Researcher: What is the target, and where does the binder sit on it?

Modeller: It is a DUF4176 domain-containing protein from Pseudobutyrivibrio, and the sequence may be just one domain. The site consists of largely hydrophobic strands, their neighbouring loops and a few helix residues. Every structure and outcome here is a computational prediction, and none is an assay result.

Researcher: The target sequence is: MNEKTEYLPLGSLVQINGGKKLYVIISRGLQVKFEGEKLFFDYGACMYPEGLIGDQVVYFQHENIEKVVFKGYSDKNDEEMVKAIQEVYEKQNLVKTDLKQMKKQRKN

The starting nanobody, numbered sequentially along its chain, is: EVQLVESGGGVVQPGGSLRLSCVASRIDYDLPEVAWYRQTPGNQRDWLATIFISGTTLYADSVKGRFTVSRDNAKNTVYLQMNSLRPEDTALYYCRDLVRGYWGQGTLVTVSS

Co-folded model of the target and the binder:
């Protein structure tokens, strides 16, 4: 059984390991296509205090979060959405990018 | 406002190594997703490697196994370690901020005997 990501609410304000910039979570459970590769990230975020400027979104995993400065609003609708995202990962057998995303690695 | 600056280019013999660095011009700006490209005269810039703020990396087949992209968030720096260099790696090397789309000025790498 794979561990399920306990997604933070939309609007949460976070810092990433080693960095000083604050990011606002605006999307969760993303597929991003880059150079022909499908990449899966827990979060898409915009920069604080800039907000979303065009498509200036950064992507990271729950495990990359060093500090939660502000936890966004959450209710039953948010909890249901989190479960839906987790179900998509399970049903489609999706694996988060980066920790296992070695082009051919391992055992490689 | 934010400028990227590459450094570490130079002349090296075939089989040698170089480490390129990419920094932002402002110390209060964390580098977001960054990619490395290279360009030879008369050609388009070729993508080599990308590193996300998550630490996720991707590589073009042409450099996989020889080049490693990495980042040190405490120093706000992205690196490209280039090993087993060949004459065809001779090019002007650029880093790019993938979020805002800005390029650096490039650093020249020459691999020749």
């Amino acid at each position: 059984m794979n561990e399920k990501t306990e997604y933070l609410p939309l609007g949460s304000l976070v810092q990433i390991n080693g960095g000083k910039k604050l990011y606002v979570i605006i999307s969760r459970g993303l597929q991003v296509k880059f150079e022909g590769e499908k990449l899966f990230f827990d979060y898409g975020a915009c920069m604080y205090p800039e907000g979303l400027i065009g498509d200036q979104v950064v992507y990271f995993q729950h495990e990359n979060i060093e500090k939660v400065v502000f936890k966004g609003y959450s209710d039953k609708n948010d909890e249901e959405m989190v479960k839906a995202i987790q179900e998509v990962y399970e049903k489609q057998n999706l694996v988060k990018t980066d920790l296992k995303q070695m082009k051919k690695q391992r055992k490689n | 406002e934010v400028q990227l600056v590459e450094s570490g280019g130079g002349v090296v013999q075939p089989g040698g190594s170089l480490r390129l660095s990419c920094v932002a011009s402002r110390i209060d700006y964390d580098l977001p997703e960054v990619a490395w490209y290279r360009q030879t005269p008369g050609n388009q810039r070729d993508w080599l490697a990308t590193i996300f703020i998550s630490g996720t990396t991707l590589y073009a087949d042409s450099v996989k196994g020889r080049f490693t992209v990495s980042r040190d968030n405490a120093k706000n720096t992205v690196y490209l370690q280039m090993n087993s260099l060949r004459p065809e790696d001779t090019a002007l090397y650029y880093c790019r901020d993938l979020v805002r789309g800005y390029w650096g000025q490039g650093t020249l790498v020459t691999v020749s005997s």

How do they meet?

Modeller: In CDR1, binder D30 hydrogen-bonds to the backbone of target K20 and K21, and binder P32 rests on target M47. In CDR2, binder F52 lies against target F34, L39 and F41, and binder I53 against target I16, Y23, V58 and F60. CDR3 reaches target F34 and Q56, and the framework adds contacts at the edges.

Researcher: Each mutation goes into the parent, the best binder so far. What does E33Y do in CDR1?

Modeller: It is expected to hurt badly. Binder E33 lies against target V58 and hydrogen-bonds to the backbone of target Y59, while the tyrosine variant has no reliable placement on the target. A carboxylate is a good partner for an exposed backbone NH, and a bulky ring probably cannot stand in for it.

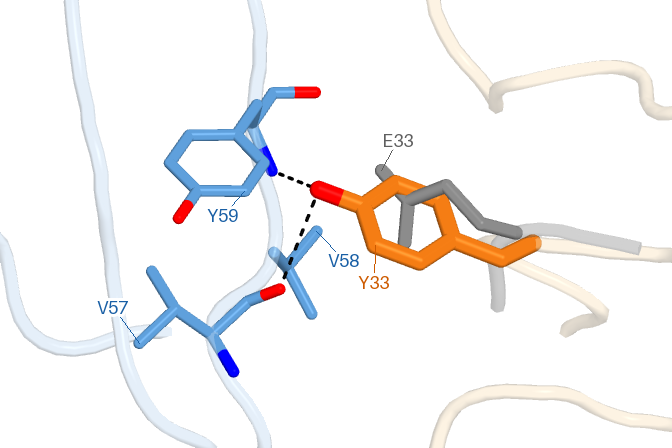
E33Y beside target V57, V58 and Y59, with the old side chain gray, the new one orange and target residues blue. These views use one predicted model apiece and draw its polar contacts as dashes; the description keeps to bonds found in a majority of the models.

Researcher: And V99R, in CDR3?

Modeller: That variant is predicted to bind far more weakly. The parent's valine rests against target Q56, but with arginine the binding geometry becomes uncertain. A long, charged side chain may be hard to accommodate where a compact, nonpolar one sits.

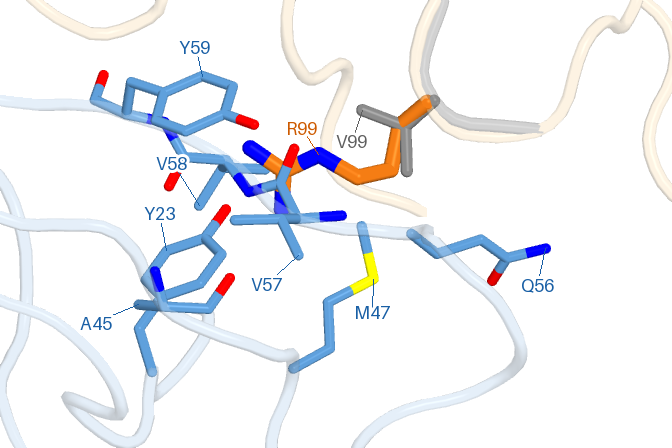
V99R overlaid on the parent's pose, near target M47, Q56, V57 and V58.

Researcher: What about E33I?

Modeller: It underperforms severely in silico, and no dependable complex emerges. Isoleucine could in principle suit target V58, but its side chain cannot hydrogen-bond to the backbone of target Y59. Hydrophobic contact alone seems insufficient here.

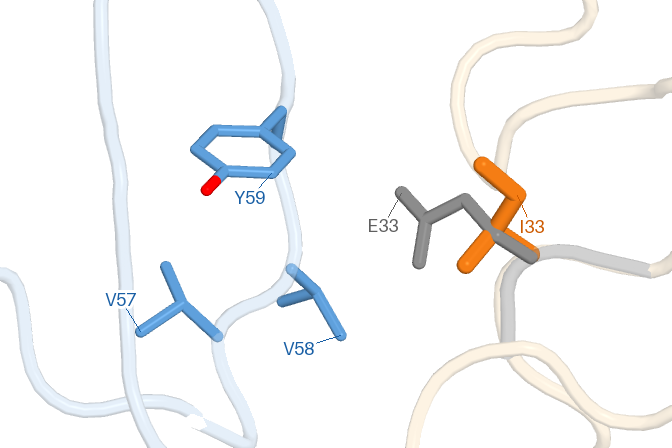
E33I overlaid on the parent's pose, beside target V57, V58 and Y59.

Researcher: How does S54D fare in CDR2?

Modeller: Much weaker binding is predicted. Binder S54 touches target F60, and its backbone hydrogen-bonds to target N64. The aspartate variant has no well-defined position, perhaps because it puts extra bulk and a charge beside an aromatic ring.

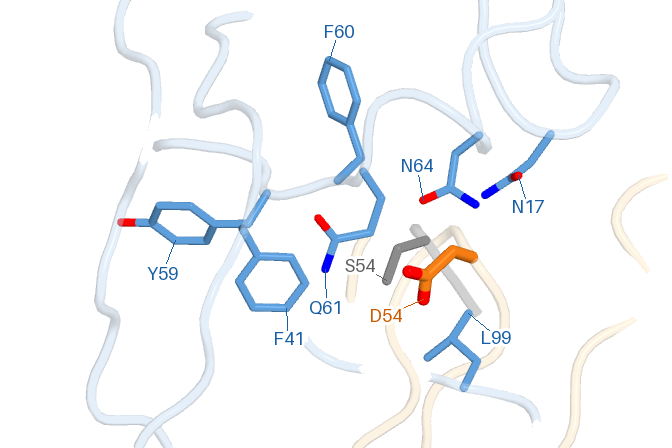
S54D among target F41, F60, Q61 and N64.

Researcher: And S54F at the same position?

Modeller: This is also expected to hurt a great deal. Phenylalanine might seem a natural partner for target F60, yet the serine's contacts give way to an uncertain pose. Since a charged and a nonpolar replacement both fare poorly, limited room is the likelier explanation.

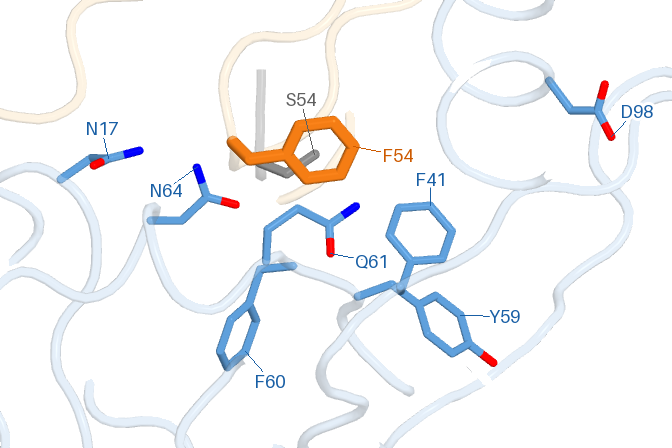
S54F among target F41, Y59, F60 and N64.

Researcher: What happens with Y29L in CDR1?

Modeller: Predicted binding is about unchanged, so the parent stays. Binder Y29 only grazes target M47, and leucine makes no consistent contact with the target. The ring apparently has little to contribute.

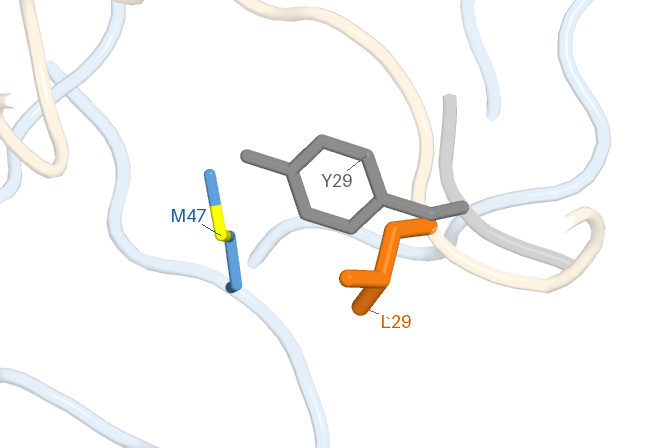
Y29L near target M47.

Researcher: And Y29W?

Modeller: It performs on a par with the parent in silico. The larger ring finds no lasting contact either, even with target M47. Binder W47, in the framework, also loses its contact with target F34, at no evident cost.

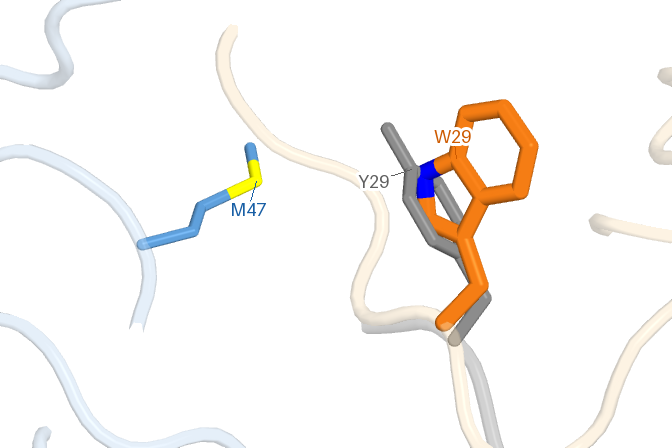
Y29W near target M47.

Researcher: What does Y59F do in the binder's CDR2?

Modeller: It is expected to make little difference. Neither ring engages the target consistently, so removing the hydroxyl takes away no direct interaction. Elsewhere, binder D30 loses its hydrogen bond to target K20 and binder N73 slips off target G18, which suggests those edge contacts are dispensable.

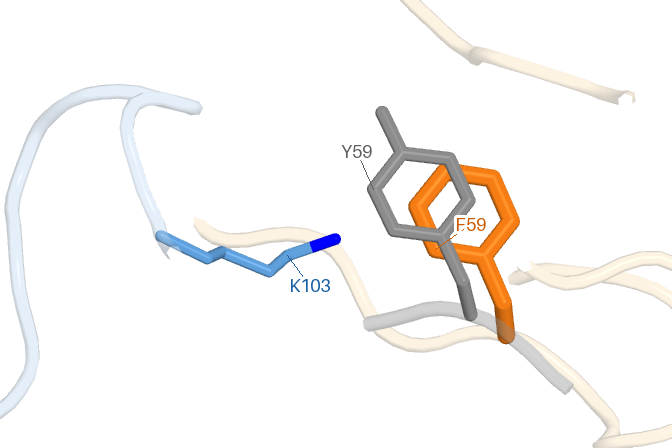
Binder Y59F with target K103.

Researcher: How about E33D?

Modeller: The variant underperforms the parent in silico, though less drastically than E33Y or E33I. Aspartate merely brushes target V57, V58 and Y59, losing both the backbone hydrogen bond and the firm contact with V58. It keeps the charge but is one methylene shorter, so reach appears to matter as well as chemistry.

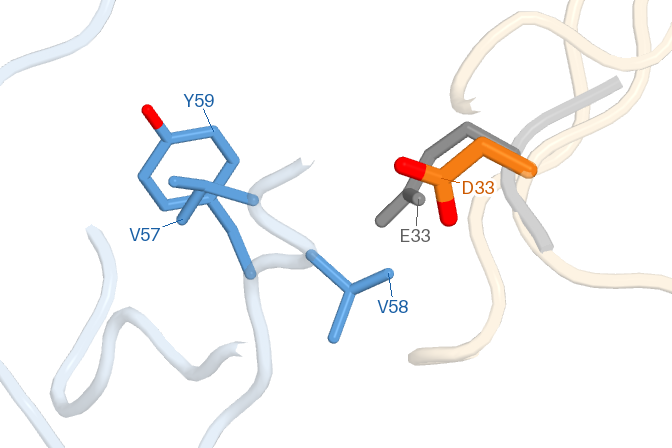
E33D beside target V57, V58 and Y59.

Researcher: What is the prediction for S54G?

Modeller: It is predicted to bind more tightly, and it becomes the parent. Glycine keeps the backbone hydrogen bond to target N64 while giving up the serine's contact with target F60. The bond from binder D30 to target K20 and the contact of binder W47 with target F34 also go. These losses don't explain a gain, but glycine may relieve crowding or let the loop turn more easily.

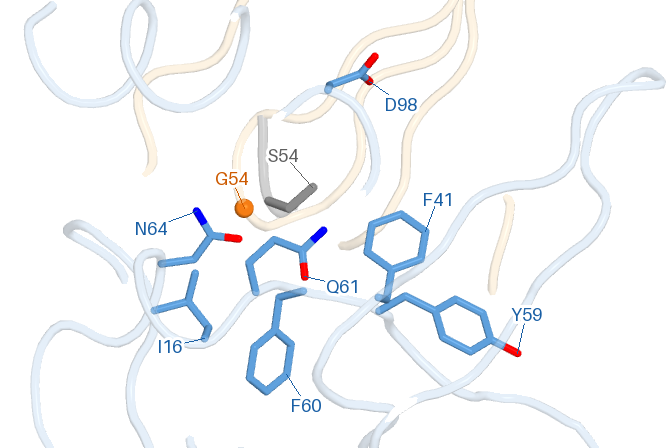
S54G among target F41, Y59, F60 and N64.

Researcher: With G54 in place, what does G55N do?

Modeller: It is expected to hurt. Binder G55 has only a glancing contact with target Q105, and asparagine an equally faint one with target N17. The larger changes are in CDR1, where binder D30 trades its hydrogen bond to the backbone of target K21 for one to target Y23. Binder P32 moves from target M47 to V58, and binder E33 loses its contact with that valine. Although binder W47 regains target F34, the altered CDR2 turn may seat the whole nanobody less well.

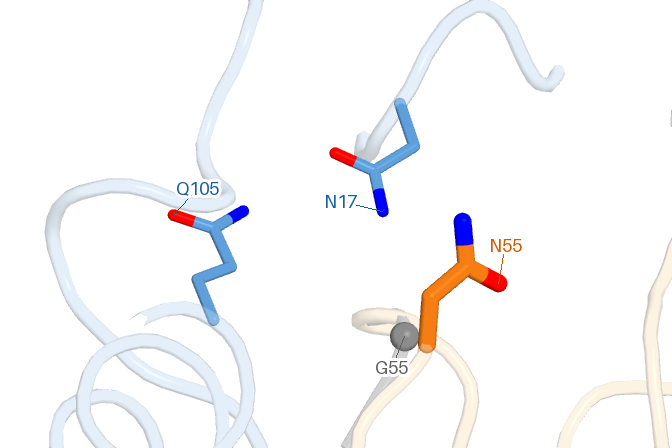
G55N with target N17 and Q105.

Researcher: And L58A, further along CDR2?

Modeller: Weaker binding is predicted. Alanine still touches target F34, as leucine does, and binder W47 picks up that ring too, so the contacts alone don't account for the drop. Presumably a methyl group covers less of the aromatic surface than leucine.

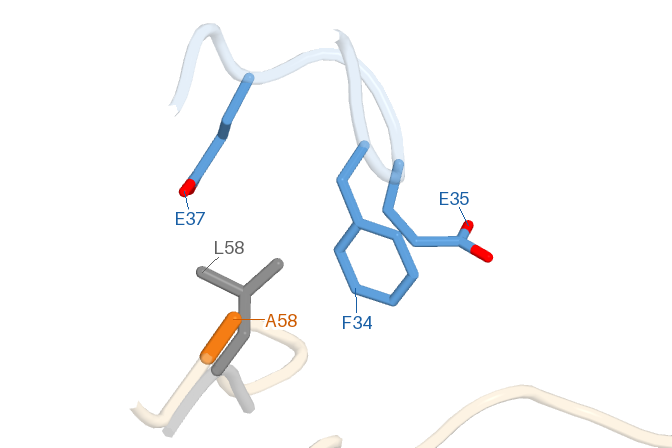
L58A beside target F34, E35 and E37.

Researcher: What about G54E?

Modeller: It underperforms by a wide margin in silico. The parent's glycine hydrogen-bonds to target N64 through its backbone, whereas the glutamate variant cannot be placed with confidence. A long acidic side chain probably obstructs that close approach.

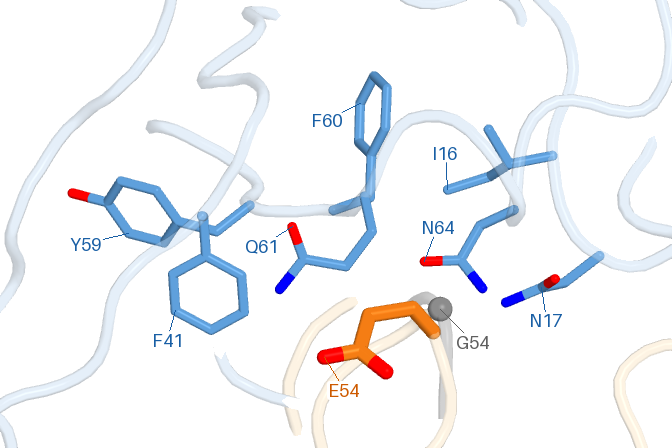
G54E among target I16, F41, F60 and N64.

Researcher: How does G54N compare with the parent?

Modeller: It is predicted to bind much more weakly, with no trustworthy pose to preserve the bond to target N64. Asparagine is neutral and often substitutes for glycine in turns, so this points to size more than charge.

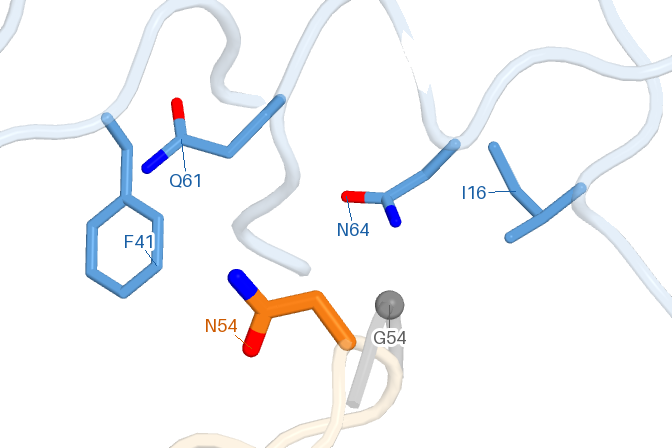
G54N among target I16, F41, Q61 and N64.

Researcher: And G54Q?

Modeller: This too is expected to hurt heavily, and the arrangement on the target is again uncertain. Glutamine's amide could in principle pair with target N64, but there seems to be no space for it where the glycine backbone makes that bond.

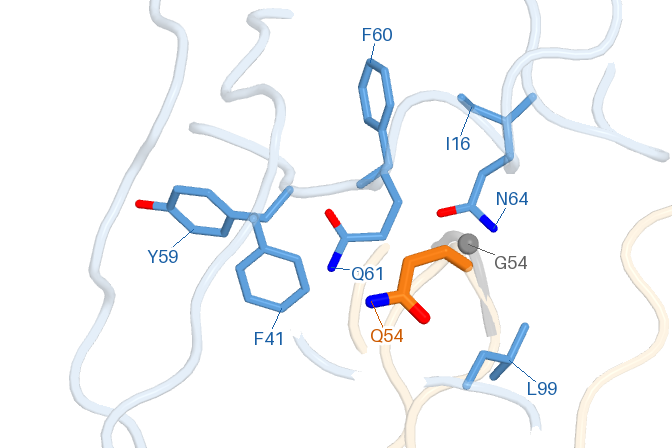
G54Q among target F41, F60, Q61 and N64.

Researcher: What does R100A do in CDR3?

Modeller: It underperforms in silico. In the parent, binder R100 lies against target M47, while alanine loses that contact and only skims target Q56. Arginine's long side chain may be useful for its packing surface, though this variant cannot separate length from charge.

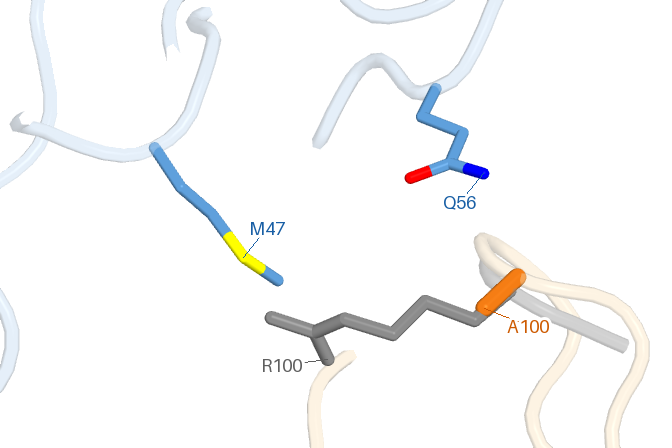
R100A near target M47 and Q56.

Researcher: What about E33I on the parent that carries G54?

Modeller: Far weaker binding is predicted, as before. Binder E33 still touches target V58 and bonds to the backbone of target Y59, and replacing it leaves no convincing complex. The glycine in CDR2 apparently cannot compensate.

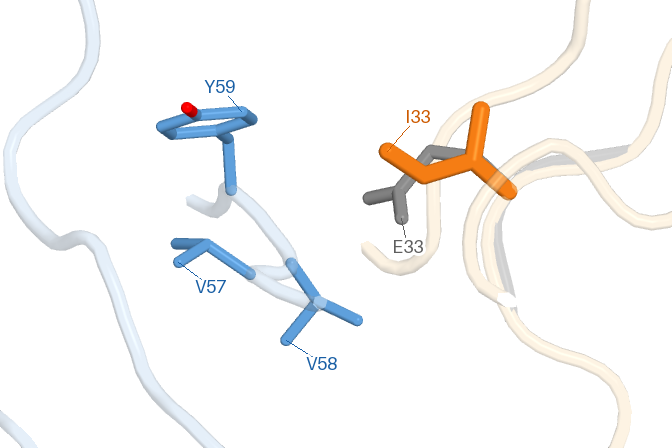
E33I overlaid on the G54 parent's pose, beside target V57, V58 and Y59.

Researcher: How does L98I fare in CDR3?

Modeller: It outperforms the parent in silico and is carried forward alongside G54. Both side chains rest on target F34, so the contacts don't reveal why. Isoleucine branches closer to the backbone, which might steady the loop or fit the ring more snugly.

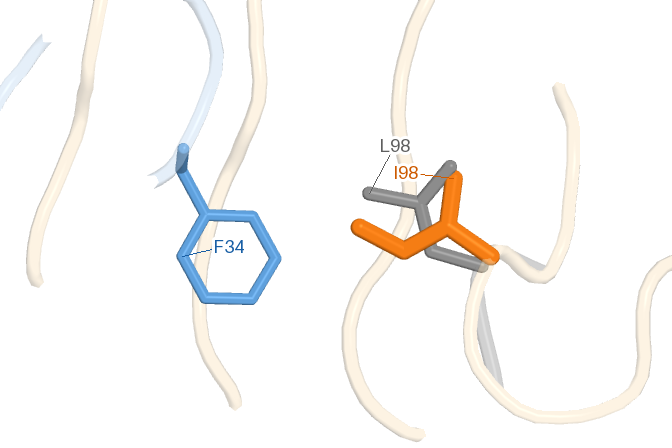
L98I beside target F34.

Researcher: And G54S on this parent?

Modeller: Restoring serine is expected to hurt, so glycine stays. Serine regains the contact with target F60 and keeps the backbone bond to target N64, but binder F52 loses its contact with target Y59. Even a small side chain here may hold the loop slightly off the surface.

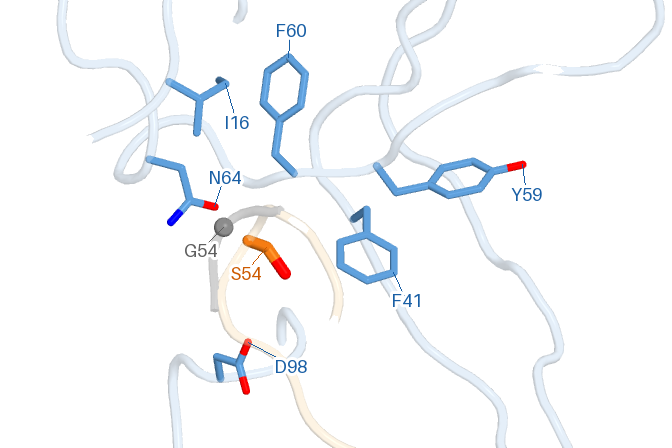
G54S among target F41, Y59, F60 and N64.

Researcher: Which design comes out best overall?

Modeller: The one with S54G+L98I, which is predicted to bind more tightly than the starting nanobody and has a confidently modelled interface. Its sequence is: EVQLVESGGGVVQPGGSLRLSCVASRIDYDLPEVAWYRQTPGNQRDWLATIFIGGTTLYADSVKGRFTVSRDNAKNTVYLQMNSLRPEDTALYYCRDIVRGYWGQGTLVTVSS

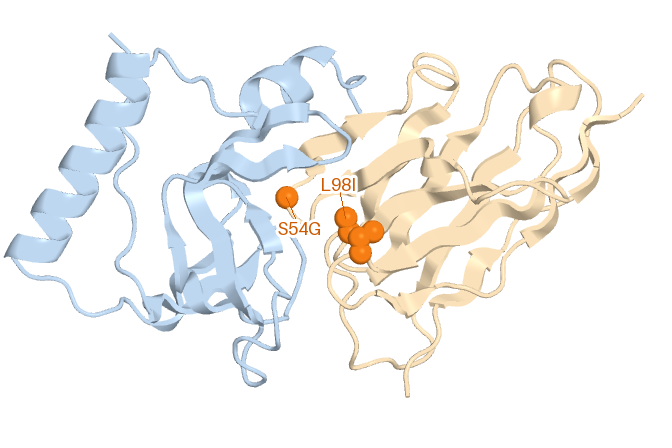
The whole final complex, with the target pale blue, the binder pale orange and the S54G and L98I positions marked as orange spheres.

Researcher: So what does this target want from a binder?

Modeller: The predictions favor hydrophobic cover for its strands. Binder F52 spans target F34, L39, F41 and Y59, and binder I53 meets target I16, Y23 and F60, although neither is varied here. Around target F34, leucine is preferred to alanine at binder position 58, and isoleucine to leucine at 98.

Two hydrogen bonds appear to come with strict requirements. Binder position 33 calls for glutamate, which reaches the backbone of target Y59, and position 54 for glycine, whose backbone bonds to target N64. The predictions also favor keeping binder G55, compact V99 against target Q56, and long R100 against target M47. Binder positions 29 and 59 tolerate the replacements tried but gain nothing. Above all, the predictions argue against anything larger than serine at binder position 54, a hydrophobic or aromatic replacement for E33, and arginine at 99.